Target, a surface layer protein A domain-containing protein from Companilactobacillus: MKNKTIITMIIAFLVMSFSSLQYNTVQAESVTGAGYLAEVSSNPGKLYNSSDEYIGKTLPYGSKWKVGKVLDVNGIQLFRVGYDEYLSSKDSYRYQLRPEVIEVEDPSGEVDVYNHNFVESTSLALKSDTYWYSDTVIYTSSGMPFVRVATGEYVPMYEVISQSFTESF

Starting design, a 67-residue minibinder: MTESQRQALENRIAYLQRILAEMPNLSEEIRAKMEALIEIARERIRTGKQGEGDEAGRNSSGGIIPK

The predicted pose of the binder on its target:
Amino acid sequence: MKNKTIITMIIAFLVMSFSSLQYNTVQAESVTGAGYLAEVSSNPGKLYNSSDEYIGKTLPYGSKWKVGKVLDVNGIQLFRVGYDEYLSSKDSYRYQLRPEVIEVEDPSGEVDVYNHNFVESTSLALKSDTYWYSDTVIYTSSGMPFVRVATGEYVPMYEVISQSFTESF
Amino acid sequence: MTESQRQALENRIAYLQRILAEMPNLSEEIRAKMEALIEIARERIRTGKQGEGDEAGRNSSGGIIPK
Repeated sequence: MKNKTIITMIIAFLVMSFSSLQYNTVQAESVTGAGYLAEVSSNPGKLYNSSDEYIGKTLPYGSKWKVGKVLDVNGIQLFRVGYDEYLSSKDSYRYQLRPEVIEVEDPSGEVDVYNHNFVESTSLALKSDTYWYSDTVIYTSSGMPFVRVATGEYVPMYEVISQSFTESF
Repeated sequence: MTESQRQALENRIAYLQRILAEMPNLSEEIRAKMEALIEIARERIRTGKQGEGDEAGRNSSGGIIPK
């Protein structure tokens, strides 16, 4: 096995191994769900118990649920939406309603746009130094905030100038 | 510029500084981008200049760049 392949497999294994090895270990993290929602982004969204075991129930694509608390299971978040019923961050994302006008800014003159699965758009970007109405902030599984600028279109908070956003979270 | 615009620029500086401090494994390119954005924000505060896209002031297609 070549050294480059071993190094590449080790890096990818560390990332997936964080997910895989930690996936077998439930790591509870309790956060009050006040002001957080989850939207199902898979068709359908599977429900899990607090031990990250599929419970044989699903929720519809695009459905929106109040989050009671959030568990962190080896880099995957579980959003409690019912009694011992959790959506996975693999099938959903948590968000907050946060209406404001924001400015986007990047030194290149272009601001990259992402979908709700945090995949970069290959079809469009935003012009730097333009203003956008935003009503929603969504969060990656690691807690990085993205600001919604249109249906299904998000920009990272670090590309955003926002009056209401502070660094505390 | 307004006080709210000044505060937004100060919030951005604080946020970017926190990322730079707390994420030591950022690529050199991304670190340089964040440092540049901090300096741009500081210059805007110093001069009182607003963003170039003031005429847009709306969620509009005028601010979209097709790839």

The binder's two helices meet a patch that includes target Glu103 to Pro107 and Met157 to Phe169. Its tail runs along target Glu120 to Trp132. All structures and binding changes here come from a prediction model, and none is measured.

## Step 1: Position 44

Q: What does R44V, in the binder's second helix, do?

A: The modelled interaction gets weaker. Arg44 forms salt bridges with target Glu103 and Glu105, whereas the short, uncharged valine makes no lasting contact. Losing those bridges probably outweighs some new packing by the first helix.

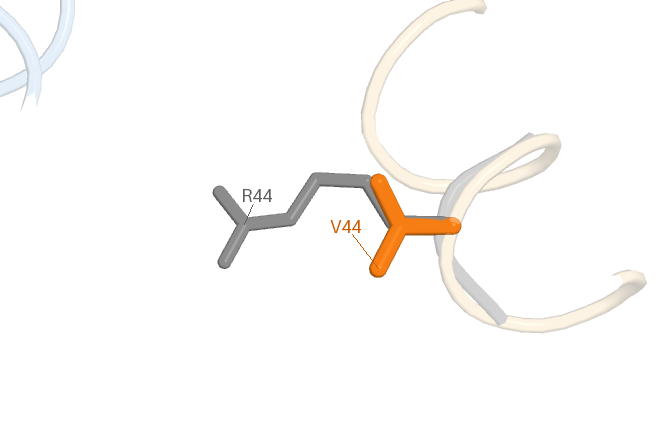
R44V, with no target residue near enough to draw; close-ups show old side chains gray, new ones orange and target residues blue. Only one of the repeated predictions is pictured each time, with dashes for its possible hydrogen bonds; some don't hold up in repeat predictions, and the text doesn't count them.

## Step 2: Positions 15, 52 and 58

Q: How does Y15D/E52R/R58E, spanning the first helix and tail, compare with the start?

A: The modelled interaction is about the same. Tyr15 lies against target Met157, Tyr158, Phe165, Glu167 and Phe169; aspartate keeps only Met157 but pairs with target Arg98. Arg52 replaces a repulsion from target Asp129 with salt bridges to it and Glu105, while position 58 still just grazes Tyr131. The binder shifts, and gains and losses may cancel.

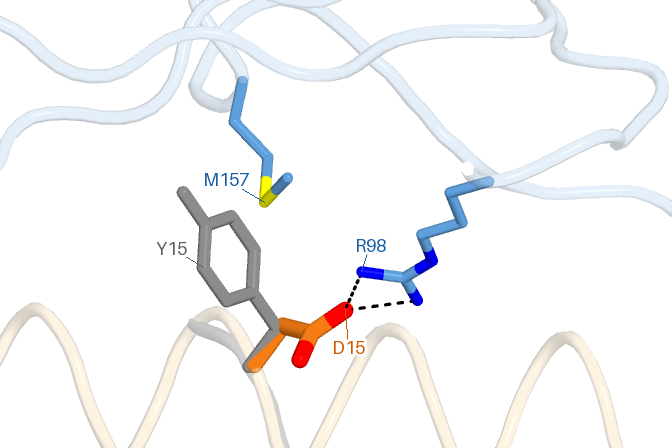
Y15D with target Arg98 and Met157.

## Step 3: Positions 8, 16 and 44

Q: What follows from A8K/L16K/R44W, across both helices?

A: The modelled interaction gets much weaker, and the binder cannot be placed reliably. The mutations put charges where Ala8 meets target Ser162 and Gln163 and where Leu16 meets Tyr158, and remove Arg44's salt bridges. Their effects cannot be separated.

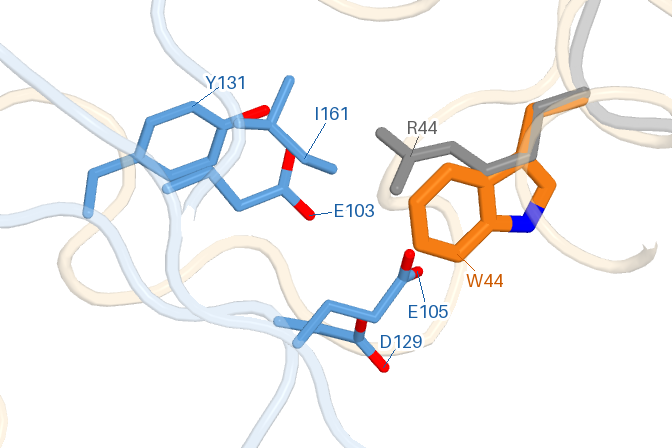
R44W overlaid near target Glu103, Glu105, Asp129, Tyr131 and Ile161.

## Step 4: Position 11

Q: Does N11P, within the first helix, change anything?

A: The modelled interaction holds roughly steady. Asn11 hydrogen-bonds to the backbone of target Gln163 and Phe165, while proline only brushes Thr166. Proline also tends to disrupt helices, so the tolerance is surprising, though a new hydrogen bond from binder Gln5 to target Tyr131 may compensate.

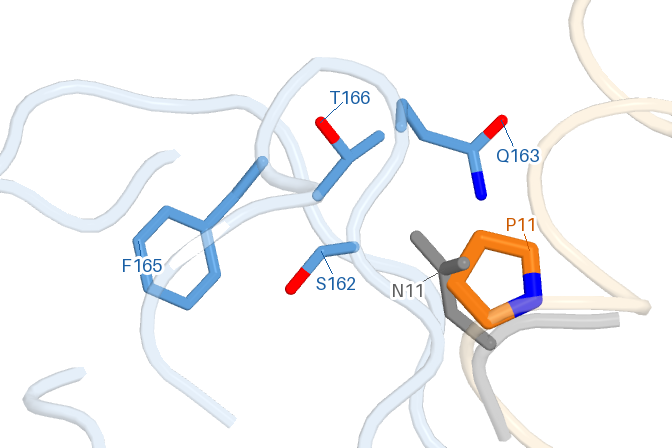
N11P with target Ser162, Gln163, Phe165 and Thr166.

## Step 5: Position 65

Q: What comes of I65V, in the tail's short strand?

A: There is little change in the modelled interaction. The smaller valine loses target Leu126 but keeps the packing against Glu110 and Lys127 and the backbone hydrogen bond to Ala125. Both residues suit strands, which may explain why they are interchangeable.

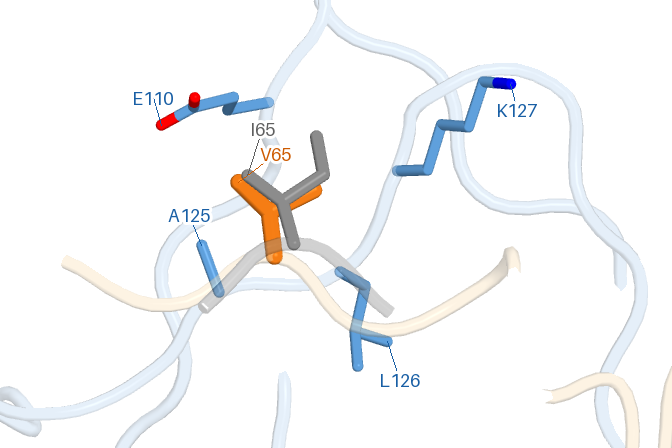
I65V with target Glu110, Ala125, Leu126 and Lys127.

## Step 6: Positions 9, 16 and 58

Q: How does L9A/L16Q/R58K, in the first helix and tail, fare?

A: The modelled interaction weakens sharply, with no dependable binding arrangement. In the start, Leu9 rests on target Ile161 and Leu16 on Tyr158, while Arg58 hardly reaches Tyr131. Removing two hydrophobic contacts is a plausible cause, but no mutation is tested alone.

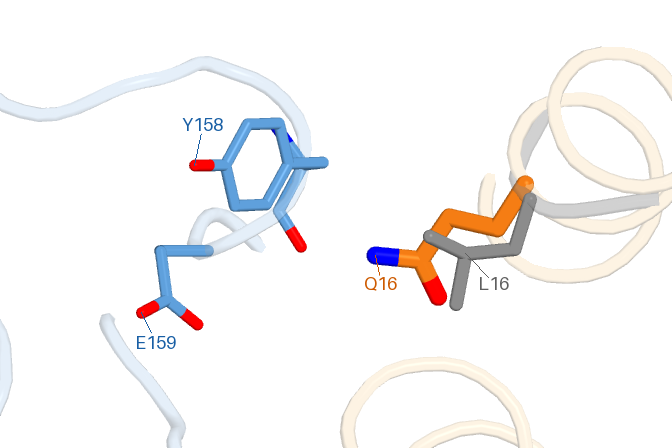
L16Q overlaid near target Tyr158 and Glu159.

## Step 7: Position 60

Q: What is the effect of S60E, in the tail loop?

A: The modelled interaction stays about level. Serine skims target Trp132, and the longer glutamate packs against it. Binder Glu52 also pairs with target Lys127, and Glu55 meets Tyr131. Extra contacts from a presumably flexible loop seem to add little.

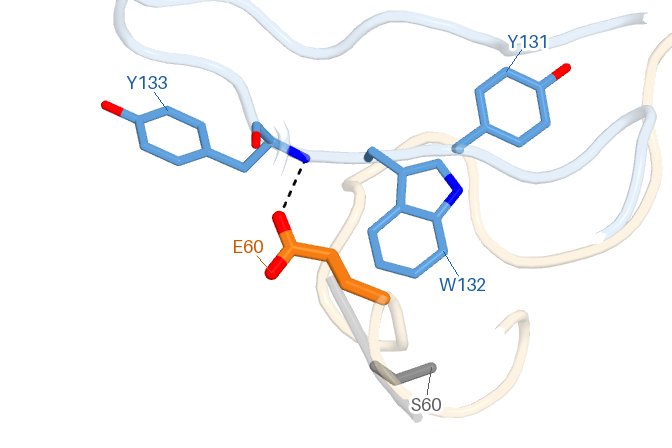
S60E with target Tyr131, Trp132 and Tyr133.

## Step 8: Position 44

Q: What happens with R44F?

A: The modelled interaction becomes far weaker, and the binder's placement is uncertain. Like valine, phenylalanine cannot pair with target Glu103 and Glu105. Its larger effect suggests that a bulky nonpolar ring also sits badly beside these acids.

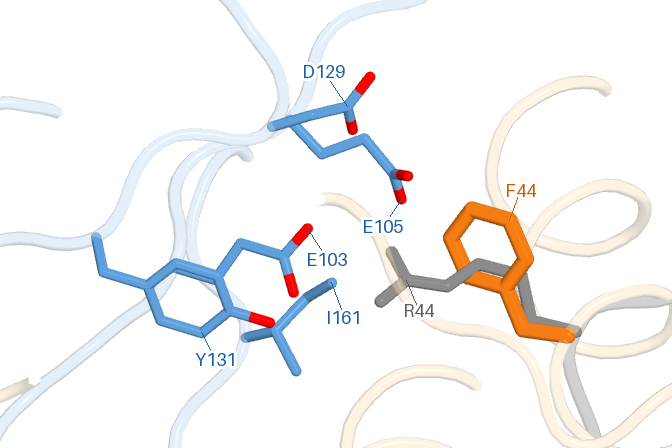
R44F overlaid near target Glu103, Glu105, Asp129, Tyr131 and Ile161.

## Step 9: Position 40

Q: Where does I40A, in the second helix, leave the design?

A: It weakens the modelled interaction. Both residues only graze target Glu105, but binder Arg12 loses its hydrogen bond to target Val160, and Lys33 leaves Pro107. Isoleucine may help hold the helices in position.

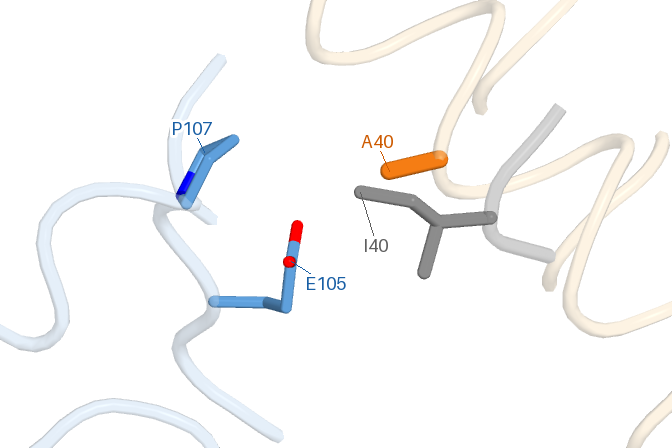
I40A with target Glu105 and Pro107.

## Step 10: Position 36

Q: What does A36R, also in the second helix, do?

A: The modelled interaction gets stronger, and this variant becomes the best design so far. The contacts do not explain why: both residues just brush target Pro107, and Arg12 loses its hydrogen bond to target Val160. Attraction to the acidic patch around target Glu105 is one possibility.

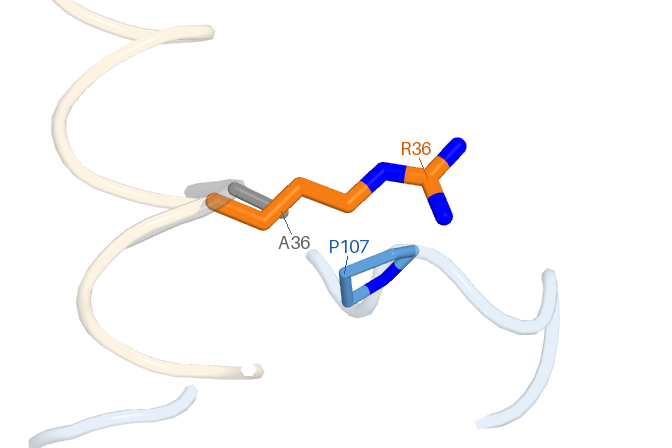
A36R with target Pro107.

## Step 11: Position 67

Q: With A36R carried forward, how does K67E, at the binder's end, fare?

A: The modelled interaction is weaker. Lys67 forms salt bridges with target Asp112 and Glu120, hydrogen-bonds to the backbone of Ser121 and Ser123, and packs along Thr122 to Leu124. Glutamate holds none of these and the binder shifts, probably because the two acids now repel it.

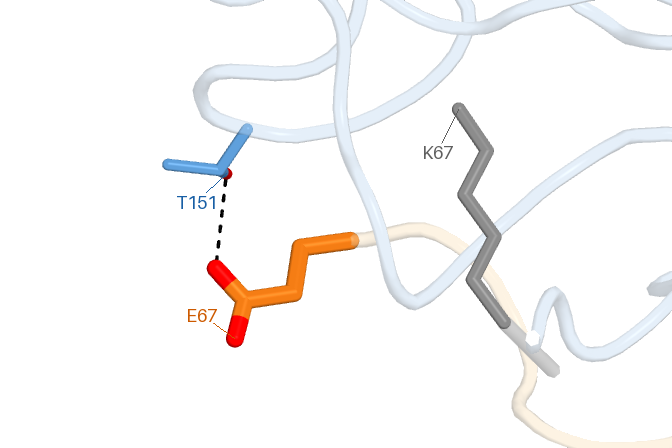
K67E with target Thr151.

## Step 12: Position 16

Q: What does L16F, in the first helix, do to the A36R design?

A: It makes the modelled interaction weaker. Phenylalanine meets target Tyr158 as leucine does, but Tyr15 loses target Met157, Lys33 its packing on Asp106, and Met34 its contact with Tyr158. In this arrangement, the larger ring may crowd its neighbours.

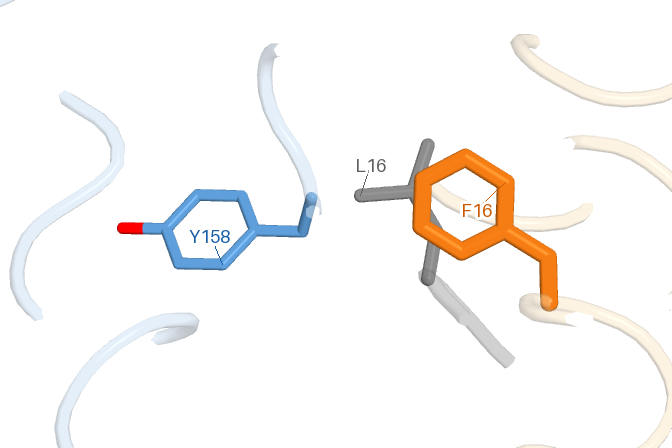
L16F with target Tyr158.

## Step 13: Positions 8, 16 and 18

Q: How does A8L/L16F/R18W, all in the first helix, compare with the A36R design?

A: The modelled interaction strengthens, making this the best design so far. The binder shifts: position 8 moves from target Gln163 to Ser164 and Thr166, and position 16 from Tyr158 to Met157. Trp18 keeps arginine's contact with target Phe169 and adds Asn3, while Asn11 engages Thr166 and Glu167. The larger hydrophobic face may suit the new position. Since L16F alone is unfavorable, its effect may depend on its partners, and no single mutation can take the credit.

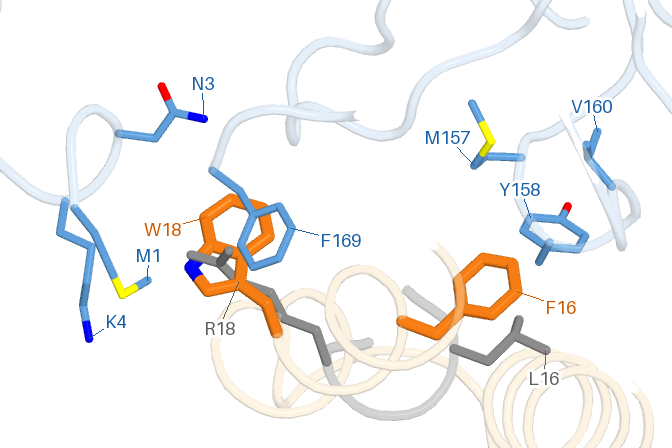
R18W and L16F with target residues including Asn3, Met157, Tyr158 and Phe169.

## Step 14: Position 18

Q: Starting from A8L/L16F/R18W/A36R, what does W18Q do?

A: The modelled interaction gets much weaker. Glutamine loses tryptophan's packing against target Asn3 and Phe169, and Asn11 lets go of Thr166 and Glu167. The broad ring appears to anchor this part of the helix in a way a smaller polar side chain cannot.

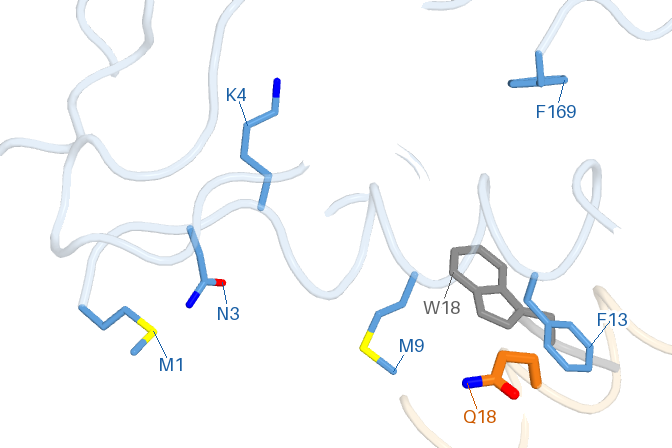
W18Q with target residues including Asn3, Lys4 and Phe169.

## Step 15: Position 37

Q: How does the best design so far respond to L37K, in the second helix?

A: Its modelled interaction weakens greatly. Leu37 nestles among target Glu105, Tyr158, Glu159 and Ile161. Lysine forms salt bridges with both glutamates and touches Pro107, but gives up Tyr158 and Ile161, while Leu8 and Arg12 also lose packing. A hydrophobic fit seems to matter more here than charge pairing.

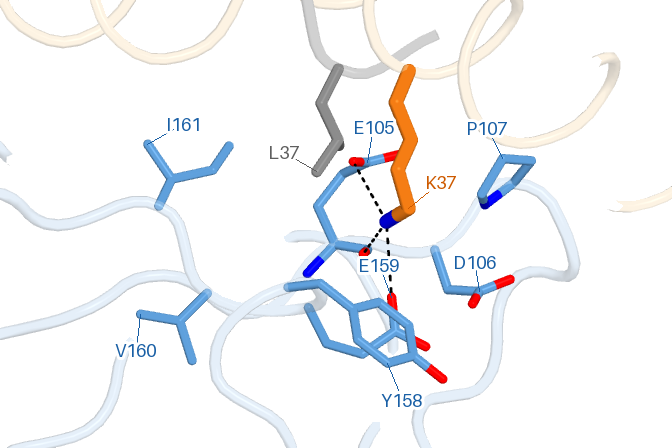
L37K with target residues including Glu105, Tyr158, Glu159 and Ile161.

## Step 16: Position 57

Q: What comes of G57S, in the tail loop?

A: The modelled interaction is essentially unchanged. Glycine grazes target Tyr131 and Trp132, and serine only Trp132, so there seems little at stake.

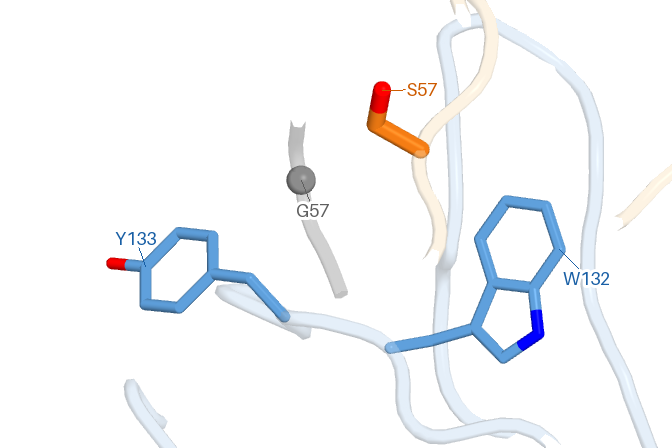
G57S with target Trp132 and Tyr133.

## Step 17: Positions 11, 26 and 44

Q: What does N11K/L26M/R44Y, in both helices and their connecting loop, do?

A: The modelled interaction is far weaker, with no trustworthy placement. The mutations replace Asn11 at target Thr166 and Glu167, Leu26 at Met144, and Arg44 at Glu103. The result echoes R44F, but the other two may contribute.

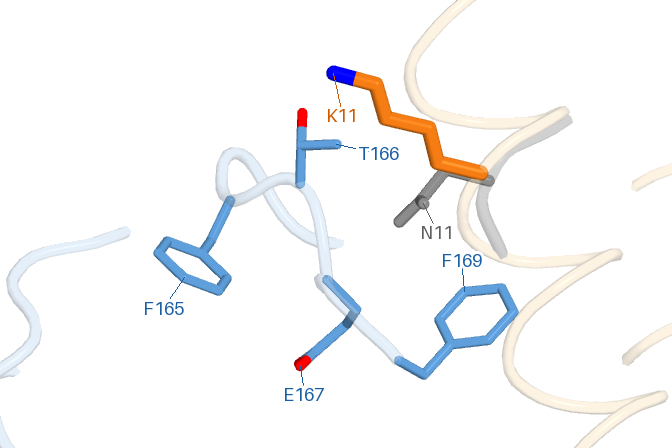
N11K overlaid near target Phe165, Thr166, Glu167 and Phe169.

## The resulting design

The best design overall carries A8L/L16F/R18W/A36R: MTESQRQLLENRIAYFQWILAEMPNLSEEIRAKMERLIEIARERIRTGKQGEGDEAGRNSSGGIIPK

Its modelled interaction is far stronger than the start's, and its interface is predicted with confidence.

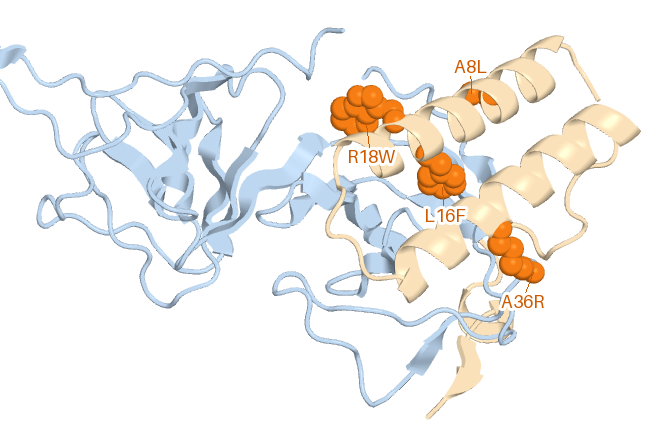
The final complex, with the target pale blue, the binder pale orange and side chains that differ from the start as orange spheres.

## What this target wants

The predictions favor positive charge facing the target's acidic patches. In the final design, binder Arg44 pairs with target Glu103, Arg36 with Glu105, and Lys67 with Asp112 and Glu120.

They also favor hydrophobic packing: binder Leu37 against target Tyr158 and Ile161, Ile40 beside it, and Trp18 against Phe169. Leu8 and Phe16 are supported only in combination with Trp18. The tail binds partly through backbone hydrogen bonds and tolerates the mutations tried at 57, 60 and 65.

The predictions argue against nonpolar residues at 44, an acid at 67, alanine at 40, glutamine at 18, and lysine at 37, even though that lysine adds salt bridges.